Side-chain swaps in a nanobody against holo-[acyl-carrier-protein] synthase

Target, the synthase from Heliobacteriaceae: MDSMAVGCDIVEISRIREAAQRHPRFLRRVFSPAEIAECESRPNPWQSFAARFAAKEAVIKALPAGCSPALTEMEVLRDPAGKPQLFFTGAAAGLVEKSGWNGWSVSLSHDRDHAIATVIAWRTKREEAMRCDL

Starting nanobody: QVQLQESGGGLVQAGGSLRLSCAASGSTSSIRSMGWYRQAPGKQRELVAHSYGEDYTSYADSVKGRFTISRDNAKNTVYLQMNSLKPEDTAVYYCNARALISGPLLKDYWGQGTQVTVSS

Computed backbone of the complex, before any changes:
């Protein structure tokens, strides 16, 4: 059994901007209120939105097949040092907990036209047990 | 476990002001953000204001410029200063805290709510 998983995704920044312009509910269907507040605080929010979209796709790729958490329940937010962190809420938190993938790390990058995200997930051998023996 | 207790609700005339407070107790070191939601009769609960740590806040469009959220992290308390109140602000106001429970997992905690009634 593999104890680590990886996901990666690349997104055209203009694709995210155009989807949001074409579809009034796009941002609220994809991003949590916390993510929208953070991204809109930046001078070029579309780079930030695109990177977070790529991160959510990367999470889905790292999870087992058929496991697709709601996009708004996978949150990518910066810590006080400015480093992106990945959080799970709602039903996605339950799904991730049951999967045993308890550790997550994310890295984001972009250039003029694209945003990329990479996620790494790991599990402990004891998370598969239905006992309190950590 | 996080417990939240709201205070400061009541009856006020339109144009008046109220200040809501919410104190957190229990596992407060795990709290990542705190905020306020409201629910009017027959309507769904909606965001009013939320403070996401030190870096950013979110306000509903209907309250921007009138309401201000603030936090006292030493007291684990969040405040909502509500000015220029309107009858449509009448609702039960709920305190919310988002806390880490394990690894990257966030859970919402809710207070019991406090009634705010704005008379015309």

The site spans a target helix and nearby strands. The binder's CDR2 residues Y52 and Y56 rest on the helix, while its R32 (CDR1), L100 and L106 (CDR3) gather around target F87. Binder P104 and L106 form backbone hydrogen bonds with target F88, and binder R98 makes a salt bridge to target E75. Numbering is sequential along each chain, not an antibody scheme. All structures and binding effects here are computed, not measured.

Q: How does Y52W/Y56H change affinity for the target?

A: It probably lowers it, so the starting design remains the running best. Binder Y52 lies against target P33, A34 and A37, but W52 finds no lasting contact. H56 gives up target A37 and only grazes E38. The binder shifts, bringing its L47 onto target P33 and its P104 onto target W104. The new rings seem to fit the helix poorly, though neither can be blamed alone.

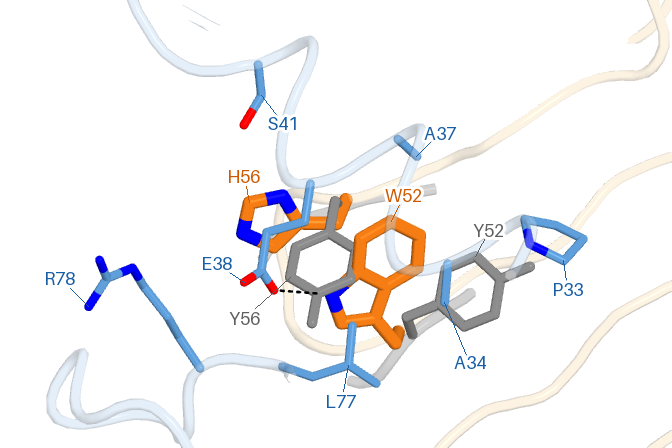
Y52W/Y56H near target P33, A34, A37 and E38, with old side chains gray, new ones orange and target residues blue. Only one of the repeated predictions is pictured each time, with dashes for its possible hydrogen bonds; the discussion ignores those that don't recur across predictions.

Q: Does binding survive R32Y intact?

A: No, it is predicted to weaken. The tyrosine keeps arginine's contact with target F87 and adds L77, while binder S58 reaches target A37. These extra contacts do not explain the loss.

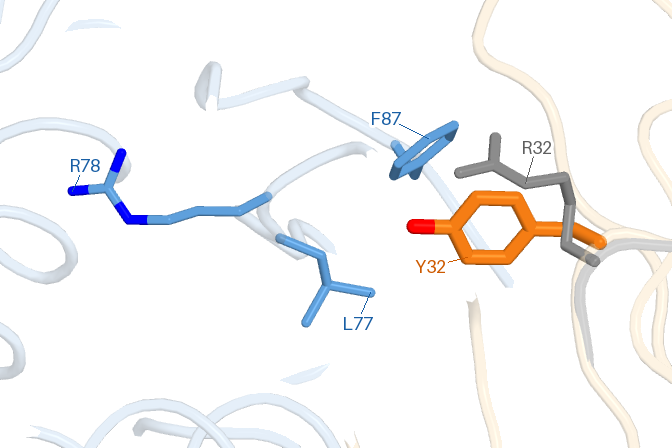
R32Y beside target L77, R78 and F87.

Q: Can I order L100I without worrying about losing binding?

A: Yes, predicted binding improves, and L100I enters the running best. Both side chains sit against target F87, and binder L105 loses touch with target F88. Isoleucine branches closer to the backbone and may fit the ring better, but the contacts do not show why it wins.

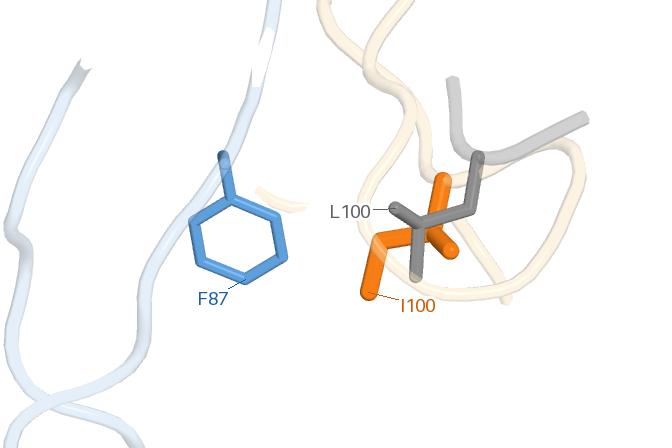
L100I beside target F87.

Q: Does L106K hurt or help binding?

A: It hurts badly in the prediction. Binder L106 lies against target F87 and T89 while its backbone pairs with F88. With lysine, no reliable bound arrangement emerges, perhaps because a charge is costly in this largely nonpolar spot.

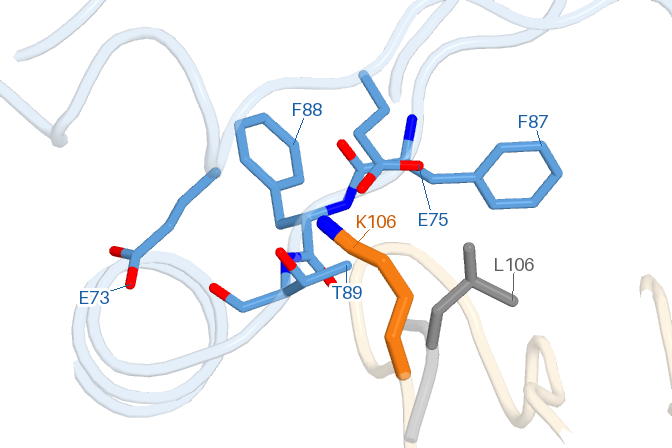
L106K, overlaid on the earlier design's pose, near target F87, F88 and T89.

Q: Would L106Y be a step backward for this binder?

A: Yes, predicted binding worsens sharply. Again the binder cannot be placed with confidence. Neither lysine nor a bulky ring replaces leucine, which suggests that the space by target F87 and T89 suits a moderately sized hydrophobic side chain.

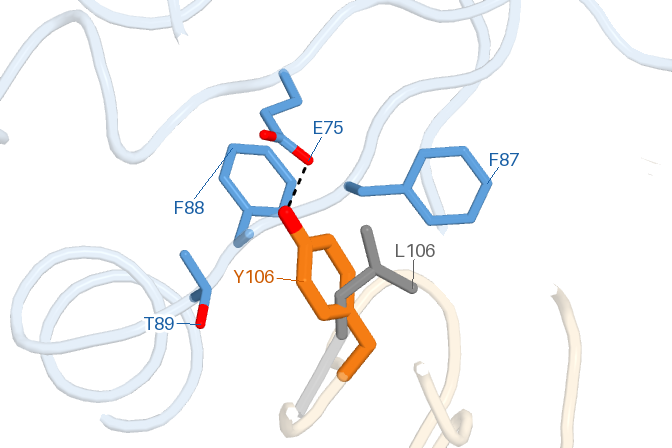
L106Y near target E75, F87, F88 and T89.

Q: What does I100G do to affinity?

A: It probably lowers it greatly. Glycine removes the side chain that meets target F87, and no dependable pose remains. Lost hydrophobic contact and a floppier CDR3 could both contribute.

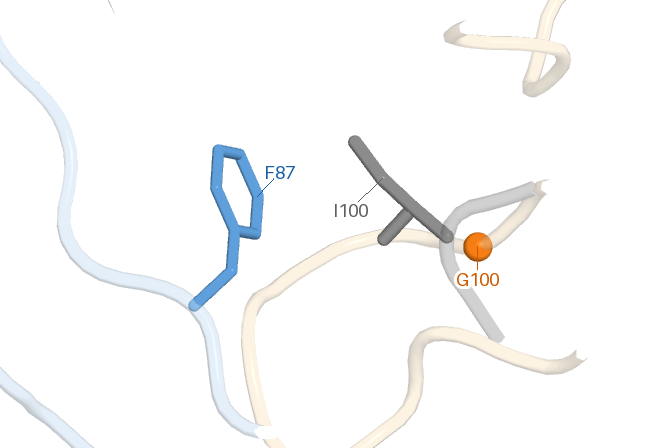
I100G, overlaid on the earlier design's pose, beside target F87.

Q: Does binding come through I100E/L105Y intact?

A: No, it is expected to weaken severely. Binder E100 only brushes target F87. Y105 keeps leucine's contacts with target A93 and E97, adds F88 and V96, and hydrogen bonds to target W104 and the W101 backbone. Yet the binder moves, and its Y52 leaves target P33 and A37. A carboxylate facing an aromatic ring is a plausible culprit, but neither swap is tested alone.

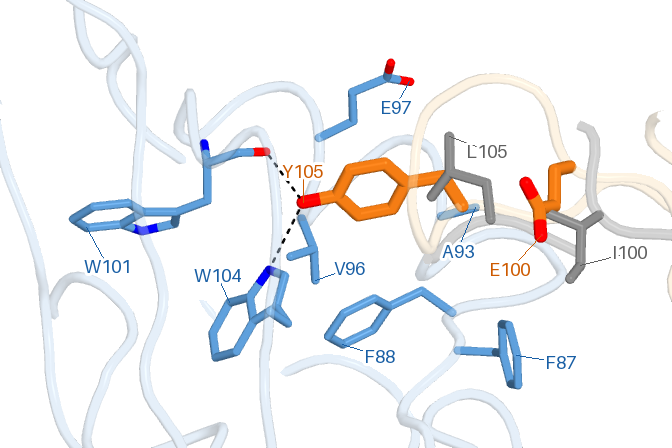
I100E/L105Y among target F87, F88, A93, V96, E97, W101 and W104.

Q: Can I order R32N/I100S and expect to keep binding?

A: No, predicted binding drops. Both original residues press on target F87, whereas N32 hardly reaches it and S100 has no stable partner. Binder L105 regains target F88, evidently without compensating. Together, the short polar side chains probably leave F87 poorly covered.

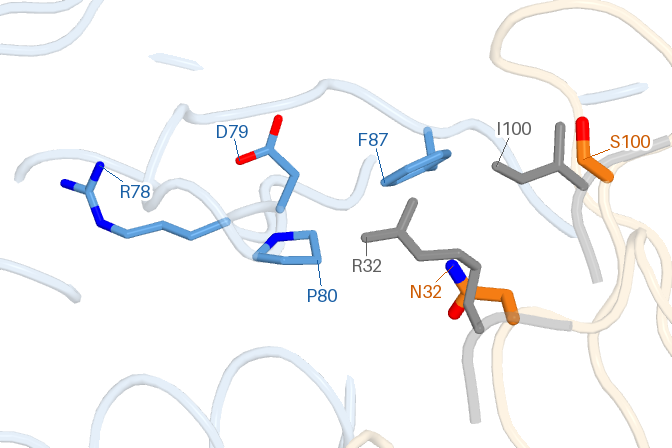
R32N/I100S near target R78, D79, P80 and F87.

Q: Does Y52K/Y56S help or hurt binding to the target?

A: It is predicted to hurt a great deal. In the running best, the two tyrosines cover target P33, A34, A37, E38 and S41, while the variant has no trustworthy placement. This alanine-bearing helix face probably needs nonpolar cover that lysine and serine together fail to supply.

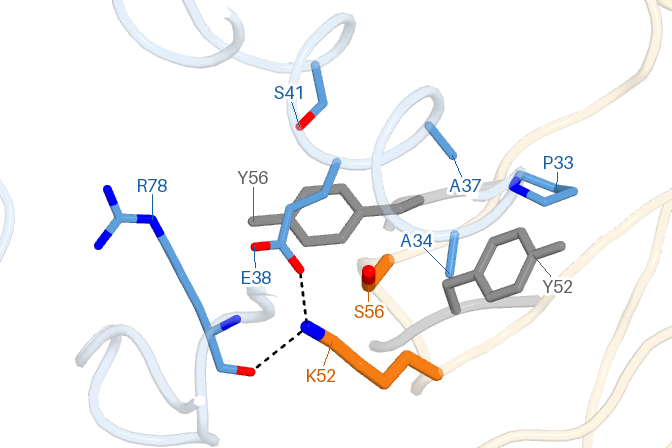
Y52K/Y56S near target P33, A34, A37, E38 and S41.

Q: Would I100K set this binder back?

A: Yes, modelled binding worsens. Lysine does not hold isoleucine's contact with target F87, although binder L105 recovers target F88. Its charged tip may favor water over the ring.

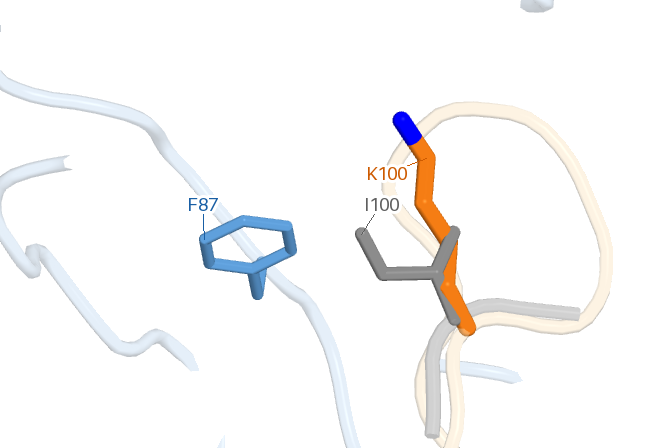
I100K beside target F87.

Q: How does G103Y/L105A change affinity?

A: It probably raises it, and both swaps join L100I in the running best. Binder G103 has no lasting contact, but Y103 lies against target F87 and W104 and hydrogen bonds to the backbones of target L86 and W104. Meanwhile, binder A105 only skims target F88 and A93, where leucine rested on A93 and E97. The tyrosine looks like a new anchor, though this round alone cannot divide the credit.

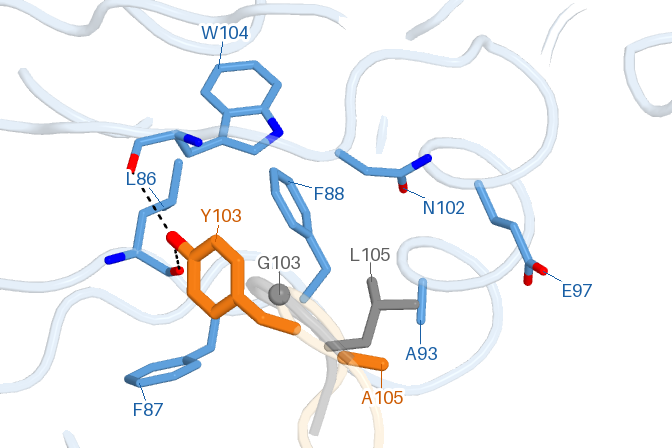
G103Y/L105A among target L86, F87, F88, A93, E97 and W104.

Q: Does binding survive Y103G intact?

A: No, predicted binding falls steeply. Glycine loses the ring contacts and both hydrogen bonds, and merely grazes target N102. Because binder A105 stays in place, this reversal points to the tyrosine as the source of the previous gain.

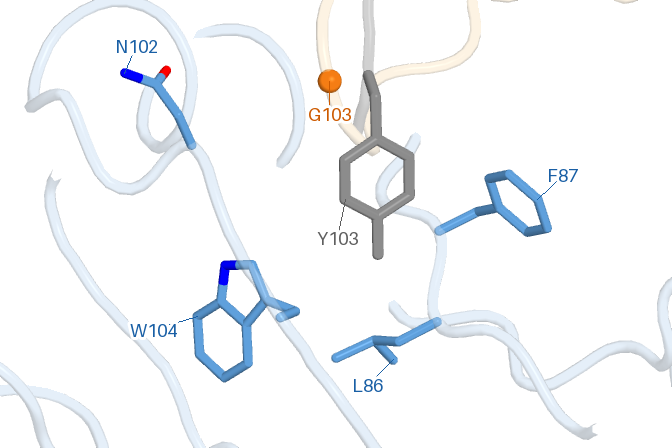
Y103G near target L86, F87, N102 and W104.

Q: Can I order Y103F without risking binding?

A: No, binding is expected to drop heavily, and no convincing pose is found. Phenylalanine lacks only tyrosine's hydroxyl, so the hydrogen bonds to the backbones of target L86 and W104 appear central to seating the ring.

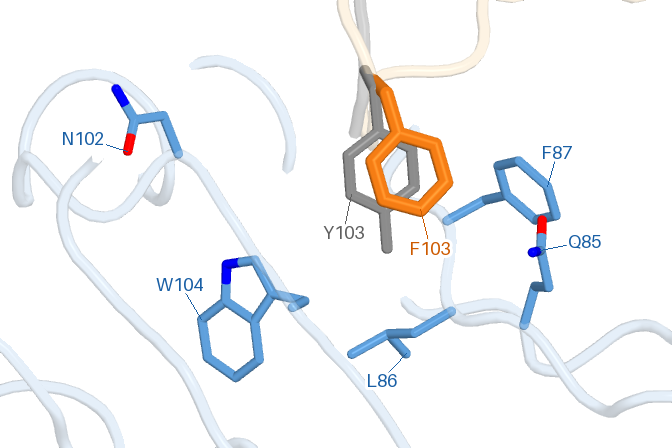
Y103F near target Q85, L86, F87 and W104.

Q: Does Y56V hurt or help binding?

A: It helps in the prediction and is carried into the running best. By this stage binder Y56 touches target E38 and S41, whereas valine settles against A37 and E38. A compact nonpolar side chain may nest more closely against the alanine's methyl group.

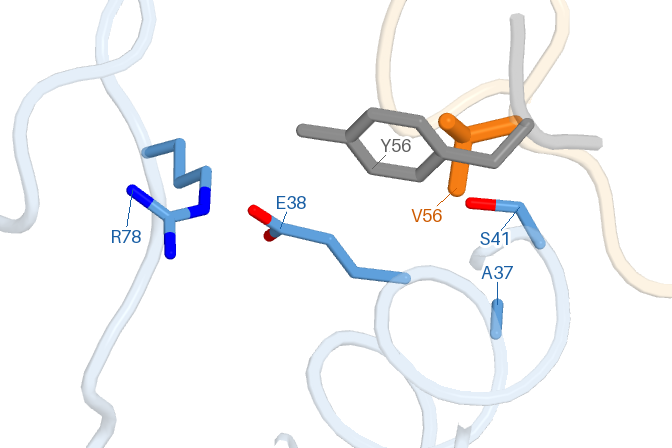
Y56V beside target A37, E38 and S41.

Q: Would P104S be a step backward?

A: Yes, computed binding worsens. Serine keeps the backbone pairing with target F88 and the contacts with F88 and W104, but loses target N102. It adds a hydrogen bond to the target W104 backbone, and binder R32 gains one to target Q85. However, binder Y103 loses both its hydrogen bonds and its contact with target F87. Proline's rigidity probably holds the neighboring tyrosine in position.

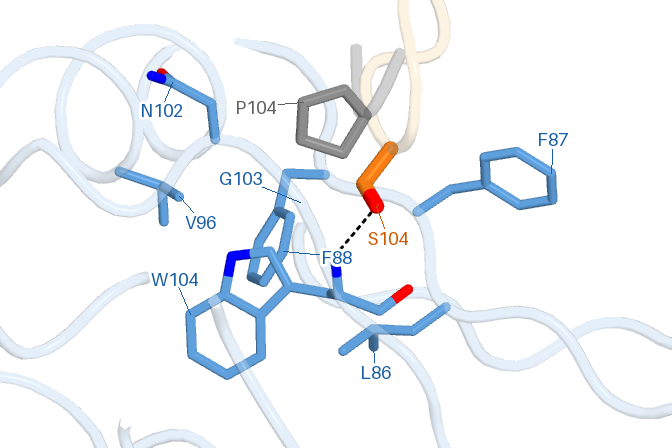
Binder swap P104S near target L86, F87, F88, N102 and W104.

Q: What does Y103M do to affinity for the target?

A: It probably lowers it. Methionine still meets target F87, but loses the contact with target W104 and both hydrogen bonds to the target backbone. Hydrophobic bulk seems to do only part of tyrosine's job.

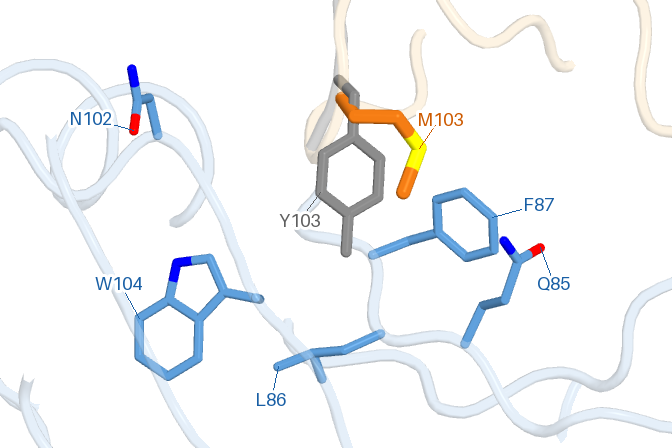
Y103M near target L86, F87, N102 and W104.

Q: With V56 now in the binder, does binding survive Y103F intact?

A: No, it is predicted to weaken, though less drastically than before. This time phenylalanine does sit against target F87, but without the W104 contact or either hydrogen bond. That again points to the hydroxyl.

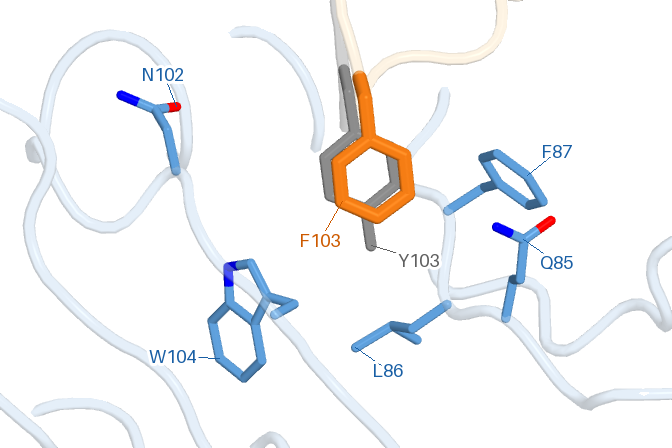
Y103F beside target Q85, L86, F87, N102 and W104.

Q: Can I order I100Y without worrying about losing binding?

A: No, a large drop is predicted. Isoleucine rests on target F87, whereas the tyrosine variant cannot be placed reliably. The ring may simply be too large for the space.

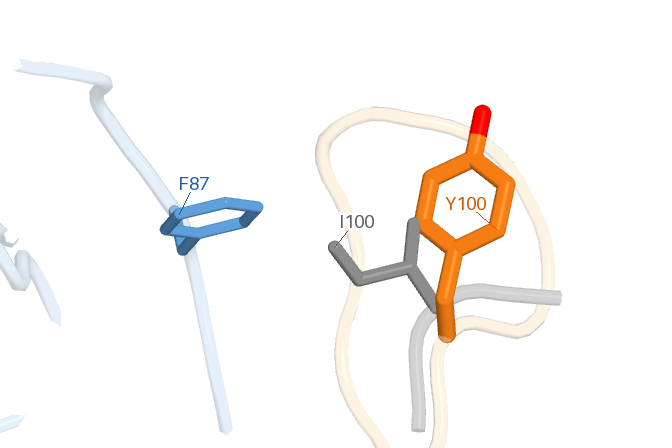
I100Y beside target F87.

The best design overall carries Y56V/L100I/G103Y/L105A and is predicted to bind far better than the start, with a confidently modelled interface.

Final nanobody: QVQLQESGGGLVQAGGSLRLSCAASGSTSSIRSMGWYRQAPGKQRELVAHSYGEDVTSYADSVKGRFTISRDNAKNTVYLQMNSLKPEDTAVYYCNARAIISYPALKDYWGQGTQVTVSS

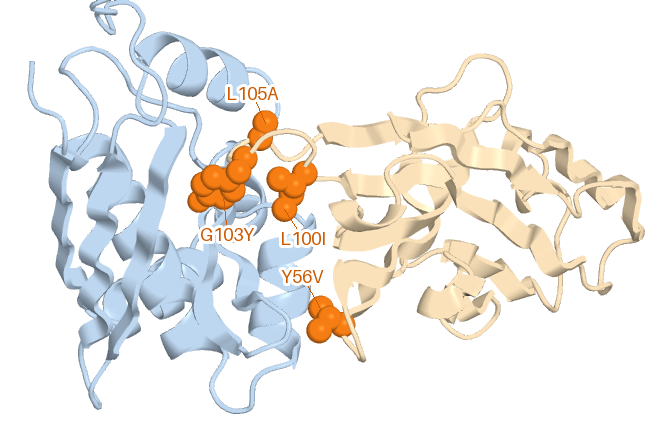
The whole final complex, with the target pale blue, the binder pale orange and the Y56V/L100I/G103Y/L105A side chains as orange spheres.

The predictions favor a binder that surrounds target F87 and hydrogen bonds to the nearby backbone. In CDR3, that means isoleucine at 100, tyrosine with its hydroxyl at 103, proline at 104 and leucine at 106, while alanine suffices at 105 alongside Y103. Binder R32 is preferred to tyrosine, and binder R98 keeps its salt bridge to target E75 but is never varied. On the target helix, the favored binder pair is Y52 with a compact V56.

The swaps to avoid are charged, tiny or aromatic residues at binder position 100, lysine or tyrosine at 106, glycine, methionine or phenylalanine at 103, serine at 104, and the pairs Y52W/Y56H and Y52K/Y56S. Added contacts alone do not ensure better predicted binding, especially when existing anchors are displaced.